# A minibinder against a Deltaproteobacteria HMA domain protein

A lysine in the loop just before a helix marked one end of the binding site on this target, an HMA domain-containing protein from a Deltaproteobacteria bacterium. The site continued along the helix and onto a strand rich in valine and isoleucine. All structures and binding outcomes here were computer predictions, and none came from an experiment.

Target sequence: MVALNGHKQASKAEIGFETFPCEPCATEAGKLLQSLQGMIQITFDPAVERLAVFFDPKGVKIPSILATLQSFGLKPKVVSIASPIDQAAQQ

Starting 90-residue minibinder: NVLSKDINITFEYEEEDIFMRQVDYEDKKGRKVMAILSFSKETKRLVELLYYYKDGKGMSLFFYDEDGVPYDPDIIDKEELAEVIEEVVN

Predicted structure:
Amino acid sequence: MVALNGHKQASKAEIGFETFPCEPCATEAGKLLQSLQGMIQITFDPAVERLAVFFDPKGVKIPSILATLQSFGLKPKVVSIASPIDQAAQQ
Amino acid sequence: NVLSKDINITFEYEEEDIFMRQVDYEDKKGRKVMAILSFSKETKRLVELLYYYKDGKGMSLFFYDEDGVPYDPDIIDKEELAEVIEEVVN
Repeated sequence: MVALNGHKQASKAEIGFETFPCEPCATEAGKLLQSLQGMIQITFDPAVERLAVFFDPKGVKIPSILATLQSFGLKPKVVSIASPIDQAAQQ
Repeated sequence: NVLSKDINITFEYEEEDIFMRQVDYEDKKGRKVMAILSFSKETKRLVELLYYYKDGKGMSLFFYDEDGVPYDPDIIDKEELAEVIEEVVN
């Protein structure tokens, strides 16, 4: 369950790509990420070419997220990571 | 120094037990690399390496333990890796 405005605090990672993946490719990669323990929500924003990943930092680690995207054939890189408090205030 | 060009730190991040450095550099063959190095905060030793060539296919992910670091020298040059580590580990 995703509770961005609810009771859980989540970290947010903005993931970019060295080569912009096609939107269906990014969507399928997001579905794969959703199966990882600790994933809360994943959204793809094609306007800024970013995958936004909301996750429990005690359940899943950034290297695992990147490795999963990389195993799908993508070239991910981290653009930003925001604390749970900042994300709750901004969303 | 075996790398002729600067190693560019593009992102820094830390967690409870690990700190990470994301870097761009060119290897000795002139290939552009994106690498993410994860270090133990306690030992300062490399515990995970993810990298890919920006213009190539495929990528590599390696895990390292505290006692030794079995990384495949055929994939990344050990002298180049040592130089990147020195630049980013602080």

The binder faced the target with a sheet. Its first strand carried Phe11, Tyr13 and Glu15, its second Gln22, its third Ile36, and its fourth Glu48, Leu50 and Tyr52. Each variant was built on the current lead, the best design up to that point, and compared with it. Replacements always refer to the binder.

## The sheet against the target's strand and helix

Changing phenylalanine 11 to proline gave a variant predicted to bind far more weakly than the starting design. Phe11 had rested against the target's Val78, Val79, Ser80 and Ile81, and without it no reliable complex was modelled. Proline offers no large flat ring and lacks the backbone NH used in strand pairing, so it probably harmed both the contact and the binder's first strand.

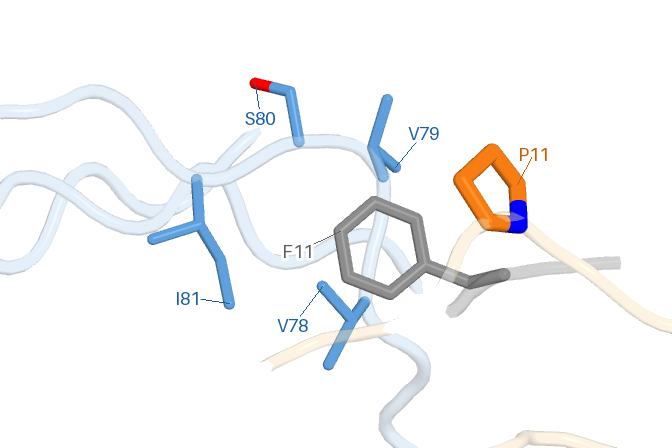
Phenylalanine 11 to proline, overlaid on the earlier pose, with the old side chain gray, the new one orange, and target Val78, Val79, Ser80 and Ile81 blue. These views use one predicted model apiece and draw its polar contacts as dashes; the text counts only contacts that most of the models share.

The next variant combined glutamine 22 to isoleucine, leucine 50 to lysine and tyrosine 52 to methionine. Predicted binding was much weaker, with no dependable pose. Gln22 had hydrogen-bonded to the target's Val78 backbone, Leu50 had covered Leu66, Ala67 and Gln70 on its helix, and Tyr52 had bonded to the backbone of its Lys75 and Pro76. Removing polar groups and putting a charge on a greasy patch were both plausible costs, but their shares could not be separated.

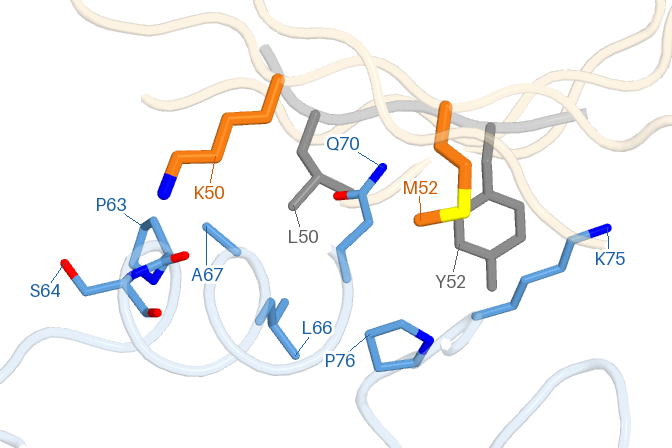
Tyrosine 52 to methionine and leucine 50 to lysine, overlaid on the earlier pose, near target Leu66, Ala67, Gln70, Lys75 and Pro76.

With phenylalanine 11 to leucine, tyrosine 52 to tryptophan and methionine 59 to proline together, the binder was predicted to bind more weakly. Leu11 reached only the target's Val78 and Ile81. Trp52 still lay against target Lys75 and Pro76 but lost tyrosine's hydrogen bonds and its contact with Glu18. Pro59 gave up the target's Gln70, and the binder's Lys54 also lost its contacts. The interface had thinned in several places, so no single replacement could be blamed.

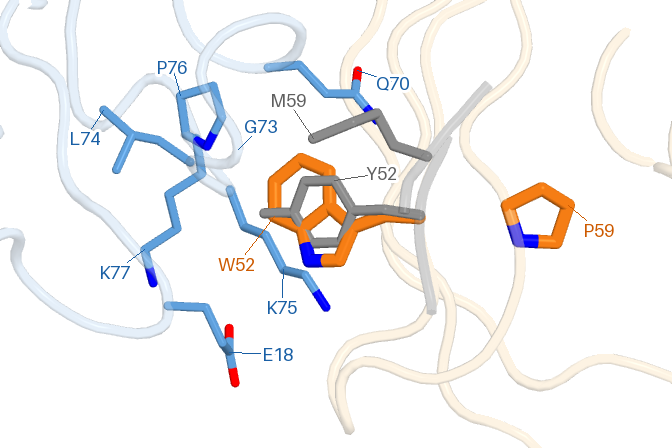
Tyrosine 52 to tryptophan and methionine 59 to proline, with target Glu18, Gln70, Lys75 and Pro76.

Replacing only phenylalanine 11 to tyrosine produced a design predicted to bind more tightly. The ring kept its contacts along the target's Val78 to Ile81, and the side chain added a hydrogen bond to the Ile81 backbone. The hydroxyl apparently supplied a polar anchor at no cost in packing. This variant became the current lead.

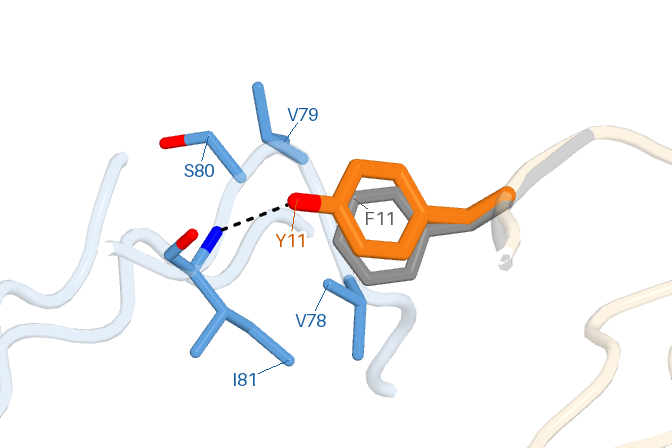
Phenylalanine 11 to tyrosine beside target Val78, Val79, Ser80 and Ile81.

Isoleucine 36 to histidine, on the third strand, was predicted to bind much more weakly. Ile36 had met Leu66 of the target's helix, whereas the histidine variant had no convincing pose. A polar ring was probably a poor partner for leucine, and isoleucine's preference for strands may also have been missed.

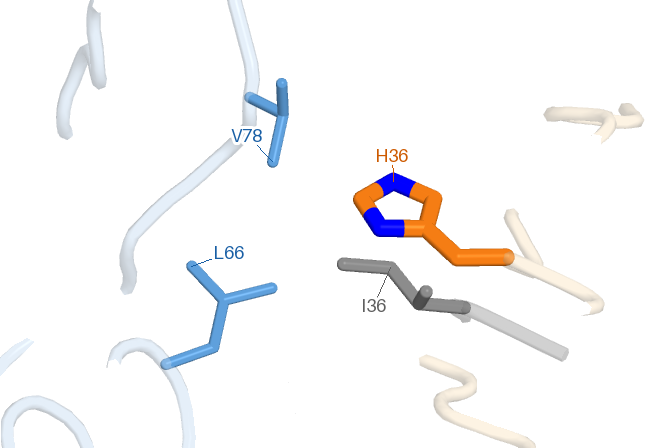
Isoleucine 36 to histidine near target Leu66 and Val78.

## The loop around Lys61 and the start of the helix

Tyrosine 13 to tryptophan, glutamate 15 to glutamine and tyrosine 53 to phenylalanine came as a set, and the variant was predicted to bind more tightly. Tyr13 had touched the target's Ile62 and Ile81, and the larger Trp13 extended this to Pro63 and Val78. Gln15 traded glutamate's salt bridge with target Lys61 for hydrogen bonds to the backbone of Pro57, Val60 and Ile62, while still lying against the lysine.

The binder's Glu48 now paired with that lysine instead, and the Phe53 backbone bonded to target Lys75. Binder Met20 and Tyr52 also gained contacts, with target Pro63 and Gln70 respectively. This comparison could not divide the credit, and all three replacements joined Tyr11 in the current lead.

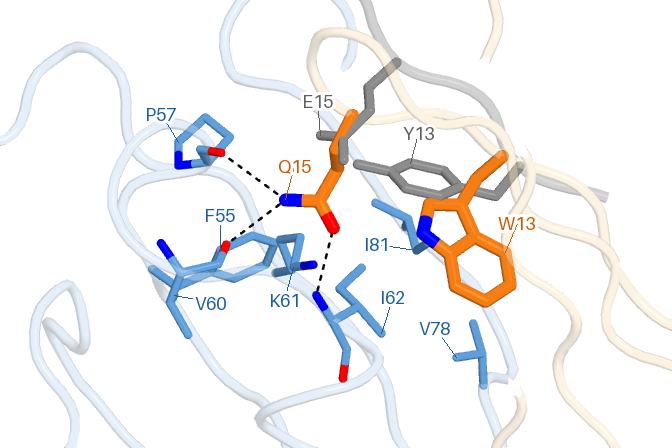
Glutamate 15 to glutamine and tyrosine 13 to tryptophan, with target Pro57, Val60, Lys61, Ile62, Val78 and Ile81.

A variant carrying serine 38 to threonine, glutamate 48 to glutamine and alanine 82 to aspartate was predicted to bind more weakly. Thr38 sat closer against the target's Pro63, and Gln48 bonded to that proline's backbone in place of the salt bridge to Lys61. Position 82, in a binder helix, stayed clear of the target. Although binder Asp17 picked up the lysine, Trp13, Leu50 and Tyr51 lost contacts with target Val78, Ala67 and Gln70 respectively. The rearrangement seemed to cost more than it returned.

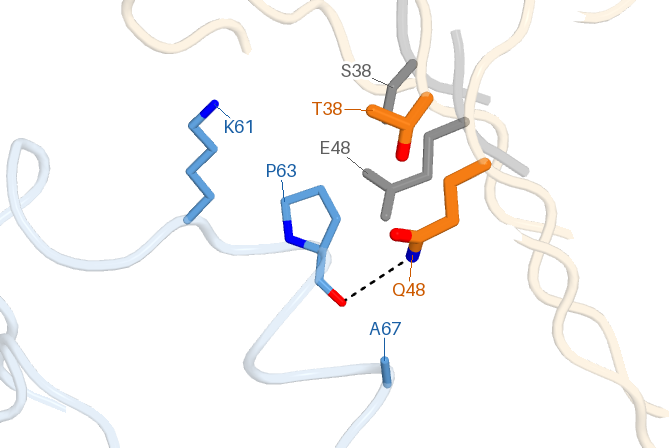
Glutamate 48 to glutamine and serine 38 to threonine near target Lys61, Pro63 and Ala67.

On its own, glutamate 48 to glutamine was also predicted to bind more weakly. Gln48 leaned on the target's Pro63 and hydrogen-bonded to its backbone, but the salt bridge to Lys61 was gone. Since the two side chains are nearly the same size, the negative charge was the likely missing ingredient.

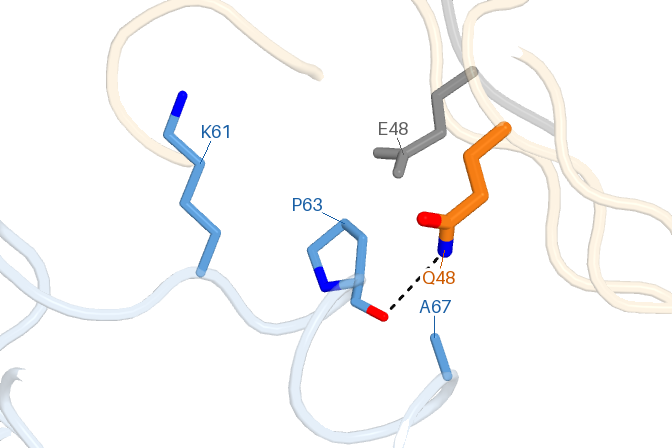
Glutamate 48 to glutamine alone, with target Lys61, Pro63 and Ala67.

Next came tyrosine 11 to leucine, glutamine 15 to tryptophan and phenylalanine 63 to methionine, a combination predicted to bind far more weakly. No trustworthy pose emerged. The binder's Phe63 had made no lasting target contact, while Tyr11 and Gln15 had both bonded to the target's backbone. Losing those anchors was the likelier explanation, though nothing here isolated it.

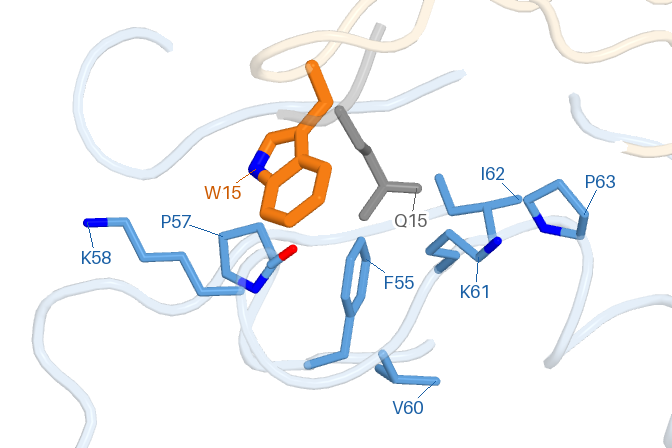
Glutamine 15 to tryptophan, overlaid on the earlier pose, beside target Pro57, Val60, Lys61 and Ile62.

Reverting glutamine 15 to glutamate made the predicted binding much weaker. Glu15 regained its salt bridge with the target's Lys61 but lost the bonds to the Pro57, Val60 and Ile62 backbone, and binder Glu48 lost its own bridge to the lysine. An amide can both donate and accept hydrogen bonds, whereas a carboxylate can only accept them. That probably made glutamine the better match for this loop, despite the positive charge nearby.

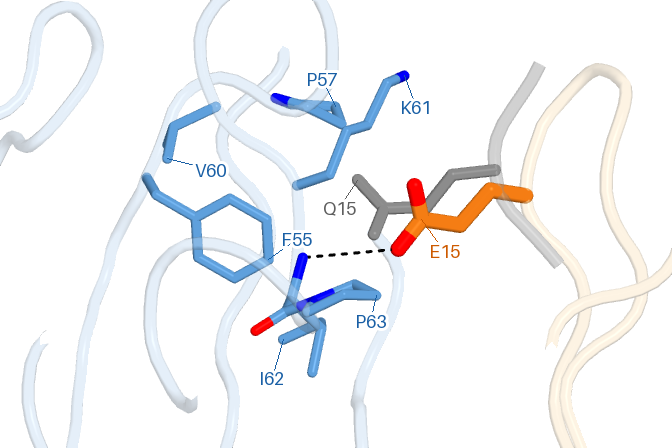
Glutamine 15 to glutamate against target Pro57, Val60, Lys61 and Ile62.

## Around Val78 and Ile81

With glutamine 22 to phenylalanine, the binder was predicted to bind far more weakly. Gln22 had both touched the target's Val78 and bonded to its backbone, and the variant could not be placed with confidence. Phenylalanine might seem a natural neighbour for valine, but it is bulkier and cannot supply that hydrogen bond.

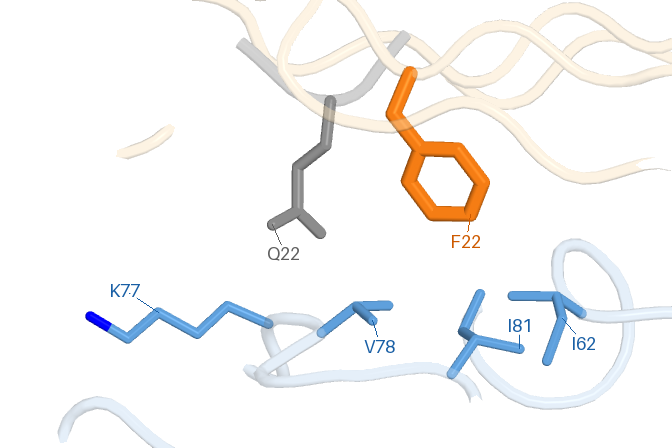
Glutamine 22 to phenylalanine near target Ile62, Lys77, Val78 and Ile81.

The more conservative glutamine 22 to asparagine was likewise predicted to bind much more weakly, again without a reliable pose. Asparagine keeps the amide but is one methylene shorter. This suggested that bonding to the target's Val78 backbone depended on reach as well as chemistry.

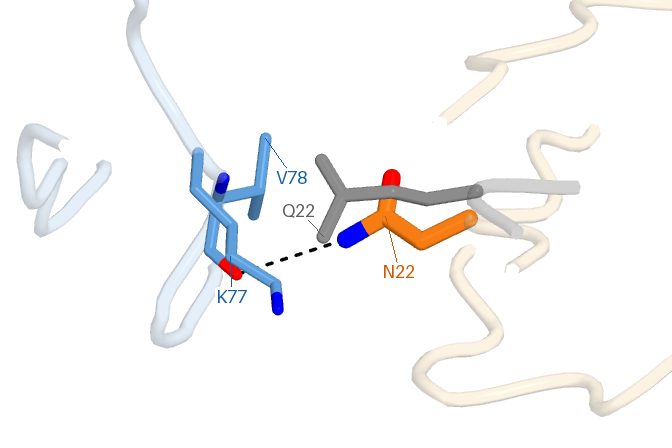
Glutamine 22 to asparagine beside target Lys77 and Val78.

Trimming tryptophan 13 to alanine left a variant predicted to bind far more weakly. The indole had spanned Ile62 and Pro63 on the target's helix and Val78 and Ile81 on its strand. A methyl group could hardly cover that hydrophobic surface, which may be why no credible complex was found.

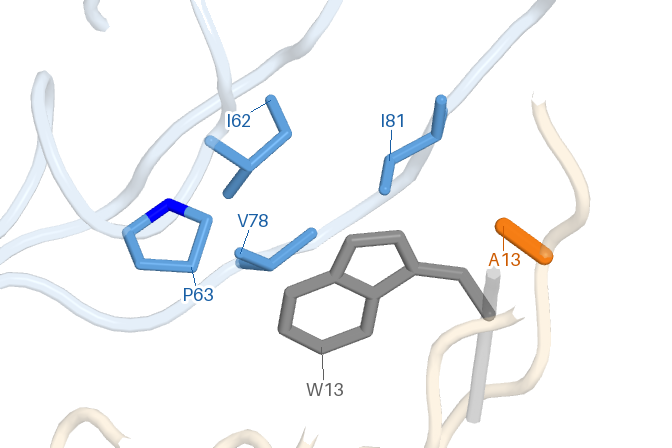
Tryptophan 13 to alanine with target Ile62, Pro63, Val78 and Ile81.

Another variant paired the reversions tryptophan 13 to tyrosine and glutamine 15 to glutamate with methionine 59 to glutamine. It was predicted to bind more weakly. Tyr13 no longer reached the target's Pro63 or Val78, Glu15 lay against Lys61 without the backbone bonds, and Gln59 only grazed Gln70. The binder's Glu48 lost its salt bridge too, while a few contacts appeared around target Ile62 and Pro63. The drop was smaller than with Glu15 alone, a difference the contacts did not clearly explain.

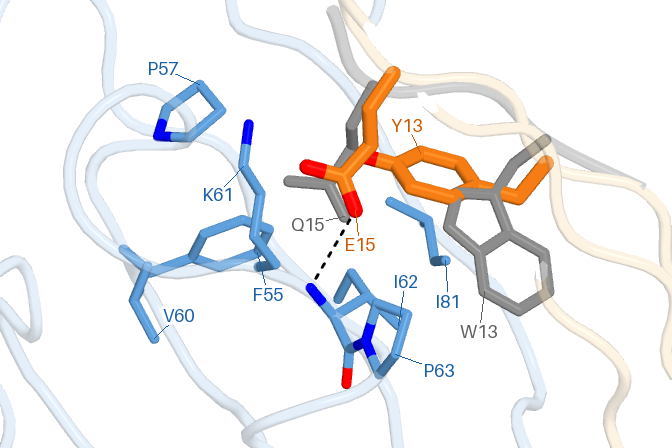
Glutamine 15 to glutamate and tryptophan 13 to tyrosine, with target Pro57, Val60, Lys61, Ile62, Pro63 and Ile81.

Glutamine 22 to tyrosine, aspartate 55 to glutamate and serine 60 to lysine together gave much weaker predicted binding. No pose was dependable. In the binder's loops, Asp55 and Ser60 had only brushed target Lys75 and Gln70. Losing Gln22's bond to the target's Val78 was therefore the main suspect, in line with the single replacements there, although the loop changes could have contributed.

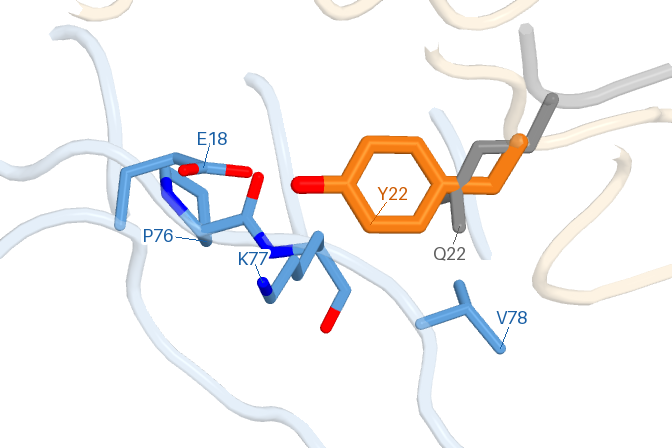
Glutamine 22 to tyrosine, overlaid on the earlier pose, near target Glu18, Pro76, Lys77 and Val78.

After tyrosine 11 to histidine, the design was predicted to bind far more weakly. His11 touched only the target's Val78, giving up Val79, Ser80, Ile81 and the backbone bond. Further away, binder Ile36, Glu48 and Tyr52 lost contacts with target Leu66, Lys61 and Gln70 respectively. The smaller, more polar ring seemed unable to hold this stretch, loosening the wider interface.

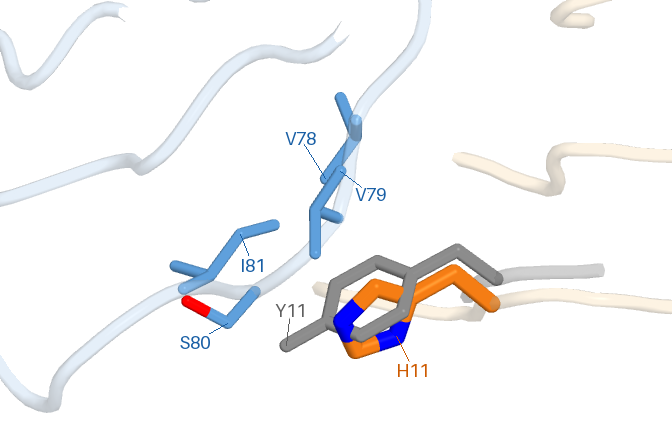
Tyrosine 11 to histidine beside target Val78, Val79, Ser80 and Ile81.

Tyrosine 11 to lysine was also predicted to bind much more weakly, and yielded no convincing complex. Lysine is long and can donate hydrogen bonds, but a flexible charged chain was probably a poor substitute for a flat ring lying along the target's Val78 to Ile81.

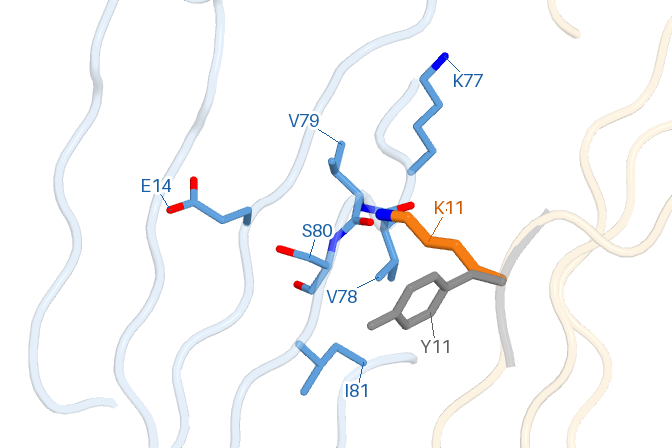
Tyrosine 11 to lysine, overlaid on the earlier pose, with target Glu14 and Lys77 through Ile81.

## The backbone from Pro57 to Ile62

The variant with glutamine 15 to aspartate, glutamate 48 to proline and leucine 61 to phenylalanine was predicted to bind far more weakly. Asp15 formed a salt bridge with the target's Lys61 but none of glutamine's backbone bonds. Pro48 lost the ion pair and scarcely met target Pro63, and binder Phe61 only skimmed target Gln70. Trp13 and Met20 of the binder also lost contacts. The pattern resembled that of Glu15, though a proline in the fourth strand may have done separate damage.

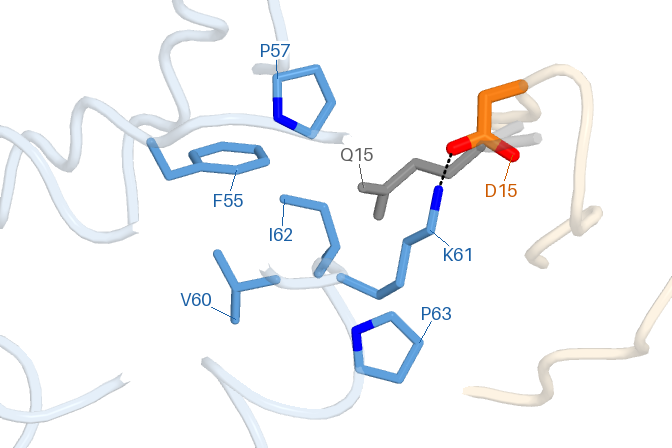
Glutamine 15 to aspartate near target Pro57, Val60, Lys61 and Ile62.

Glutamine 15 to leucine gave a binder predicted to bind much more weakly, with no reliable pose. Leucine is similar in bulk, but its side chain cannot bond to the backbone of the target's Pro57, Val60 and Ile62. Filling the space without satisfying those polar groups was apparently not enough.

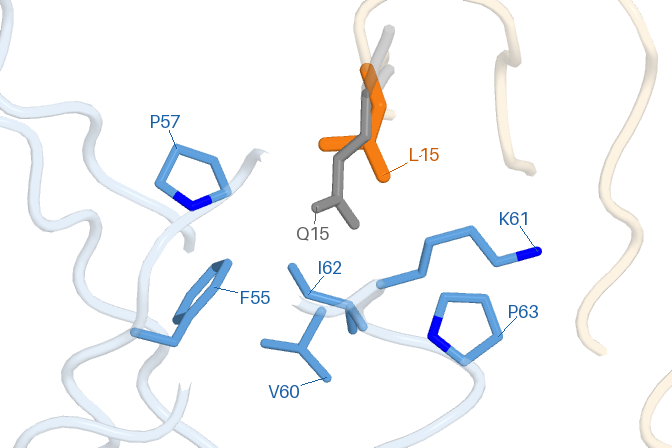
Glutamine 15 to leucine, overlaid on the earlier pose, beside target Pro57, Val60, Lys61 and Ile62.

## The whole interface

The best design overall carried phenylalanine 11 to tyrosine, tyrosine 13 to tryptophan, glutamate 15 to glutamine and tyrosine 53 to phenylalanine. It was predicted to bind more tightly than the starting design, and its interface was modelled with confidence.

Final sequence: NVLSKDINITYEWEQEDIFMRQVDYEDKKGRKVMAILSFSKETKRLVELLYYFKDGKGMSLFFYDEDGVPYDPDIIDKEELAEVIEEVVN

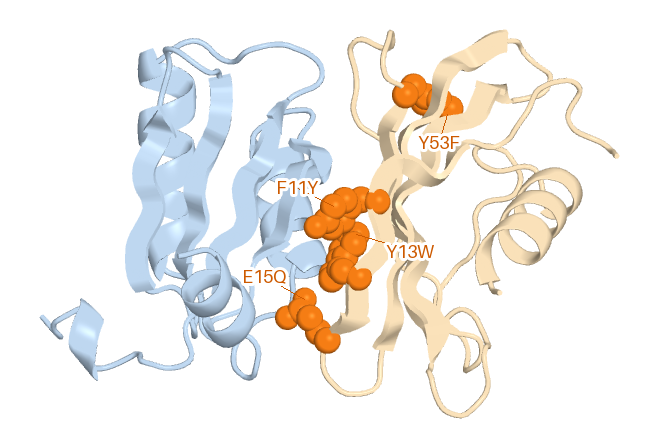
The final complex, with the target pale blue, the binder pale orange, and side chains that differ from the start as orange spheres.

The predictions favored large aromatic side chains over the target's hydrophobic surface. Tyrosine at binder position 11 covered target Val78 to Ile81 and bonded to the backbone, while tryptophan at 13 bridged helix and strand. They also favored glutamine at 15 and 22, where its length and amide suited the target's backbone around Val60 and at Val78. The preferred partner for target Lys61 was glutamate at binder position 48.

Against the target's Leu66, the models favored keeping the binder's Ile36 nonpolar. Leu50 and Tyr52 of the binder also made extensive contacts, but they were changed only in combinations, and the separate value of Phe53 was never established.

The changes to avoid, by these predictions, were proline, histidine or lysine at binder position 11, a small residue at 13, an acid or a hydrophobe at 15, a shorter or aromatic side chain at 22, histidine at 36, and loss of the negative charge at 48.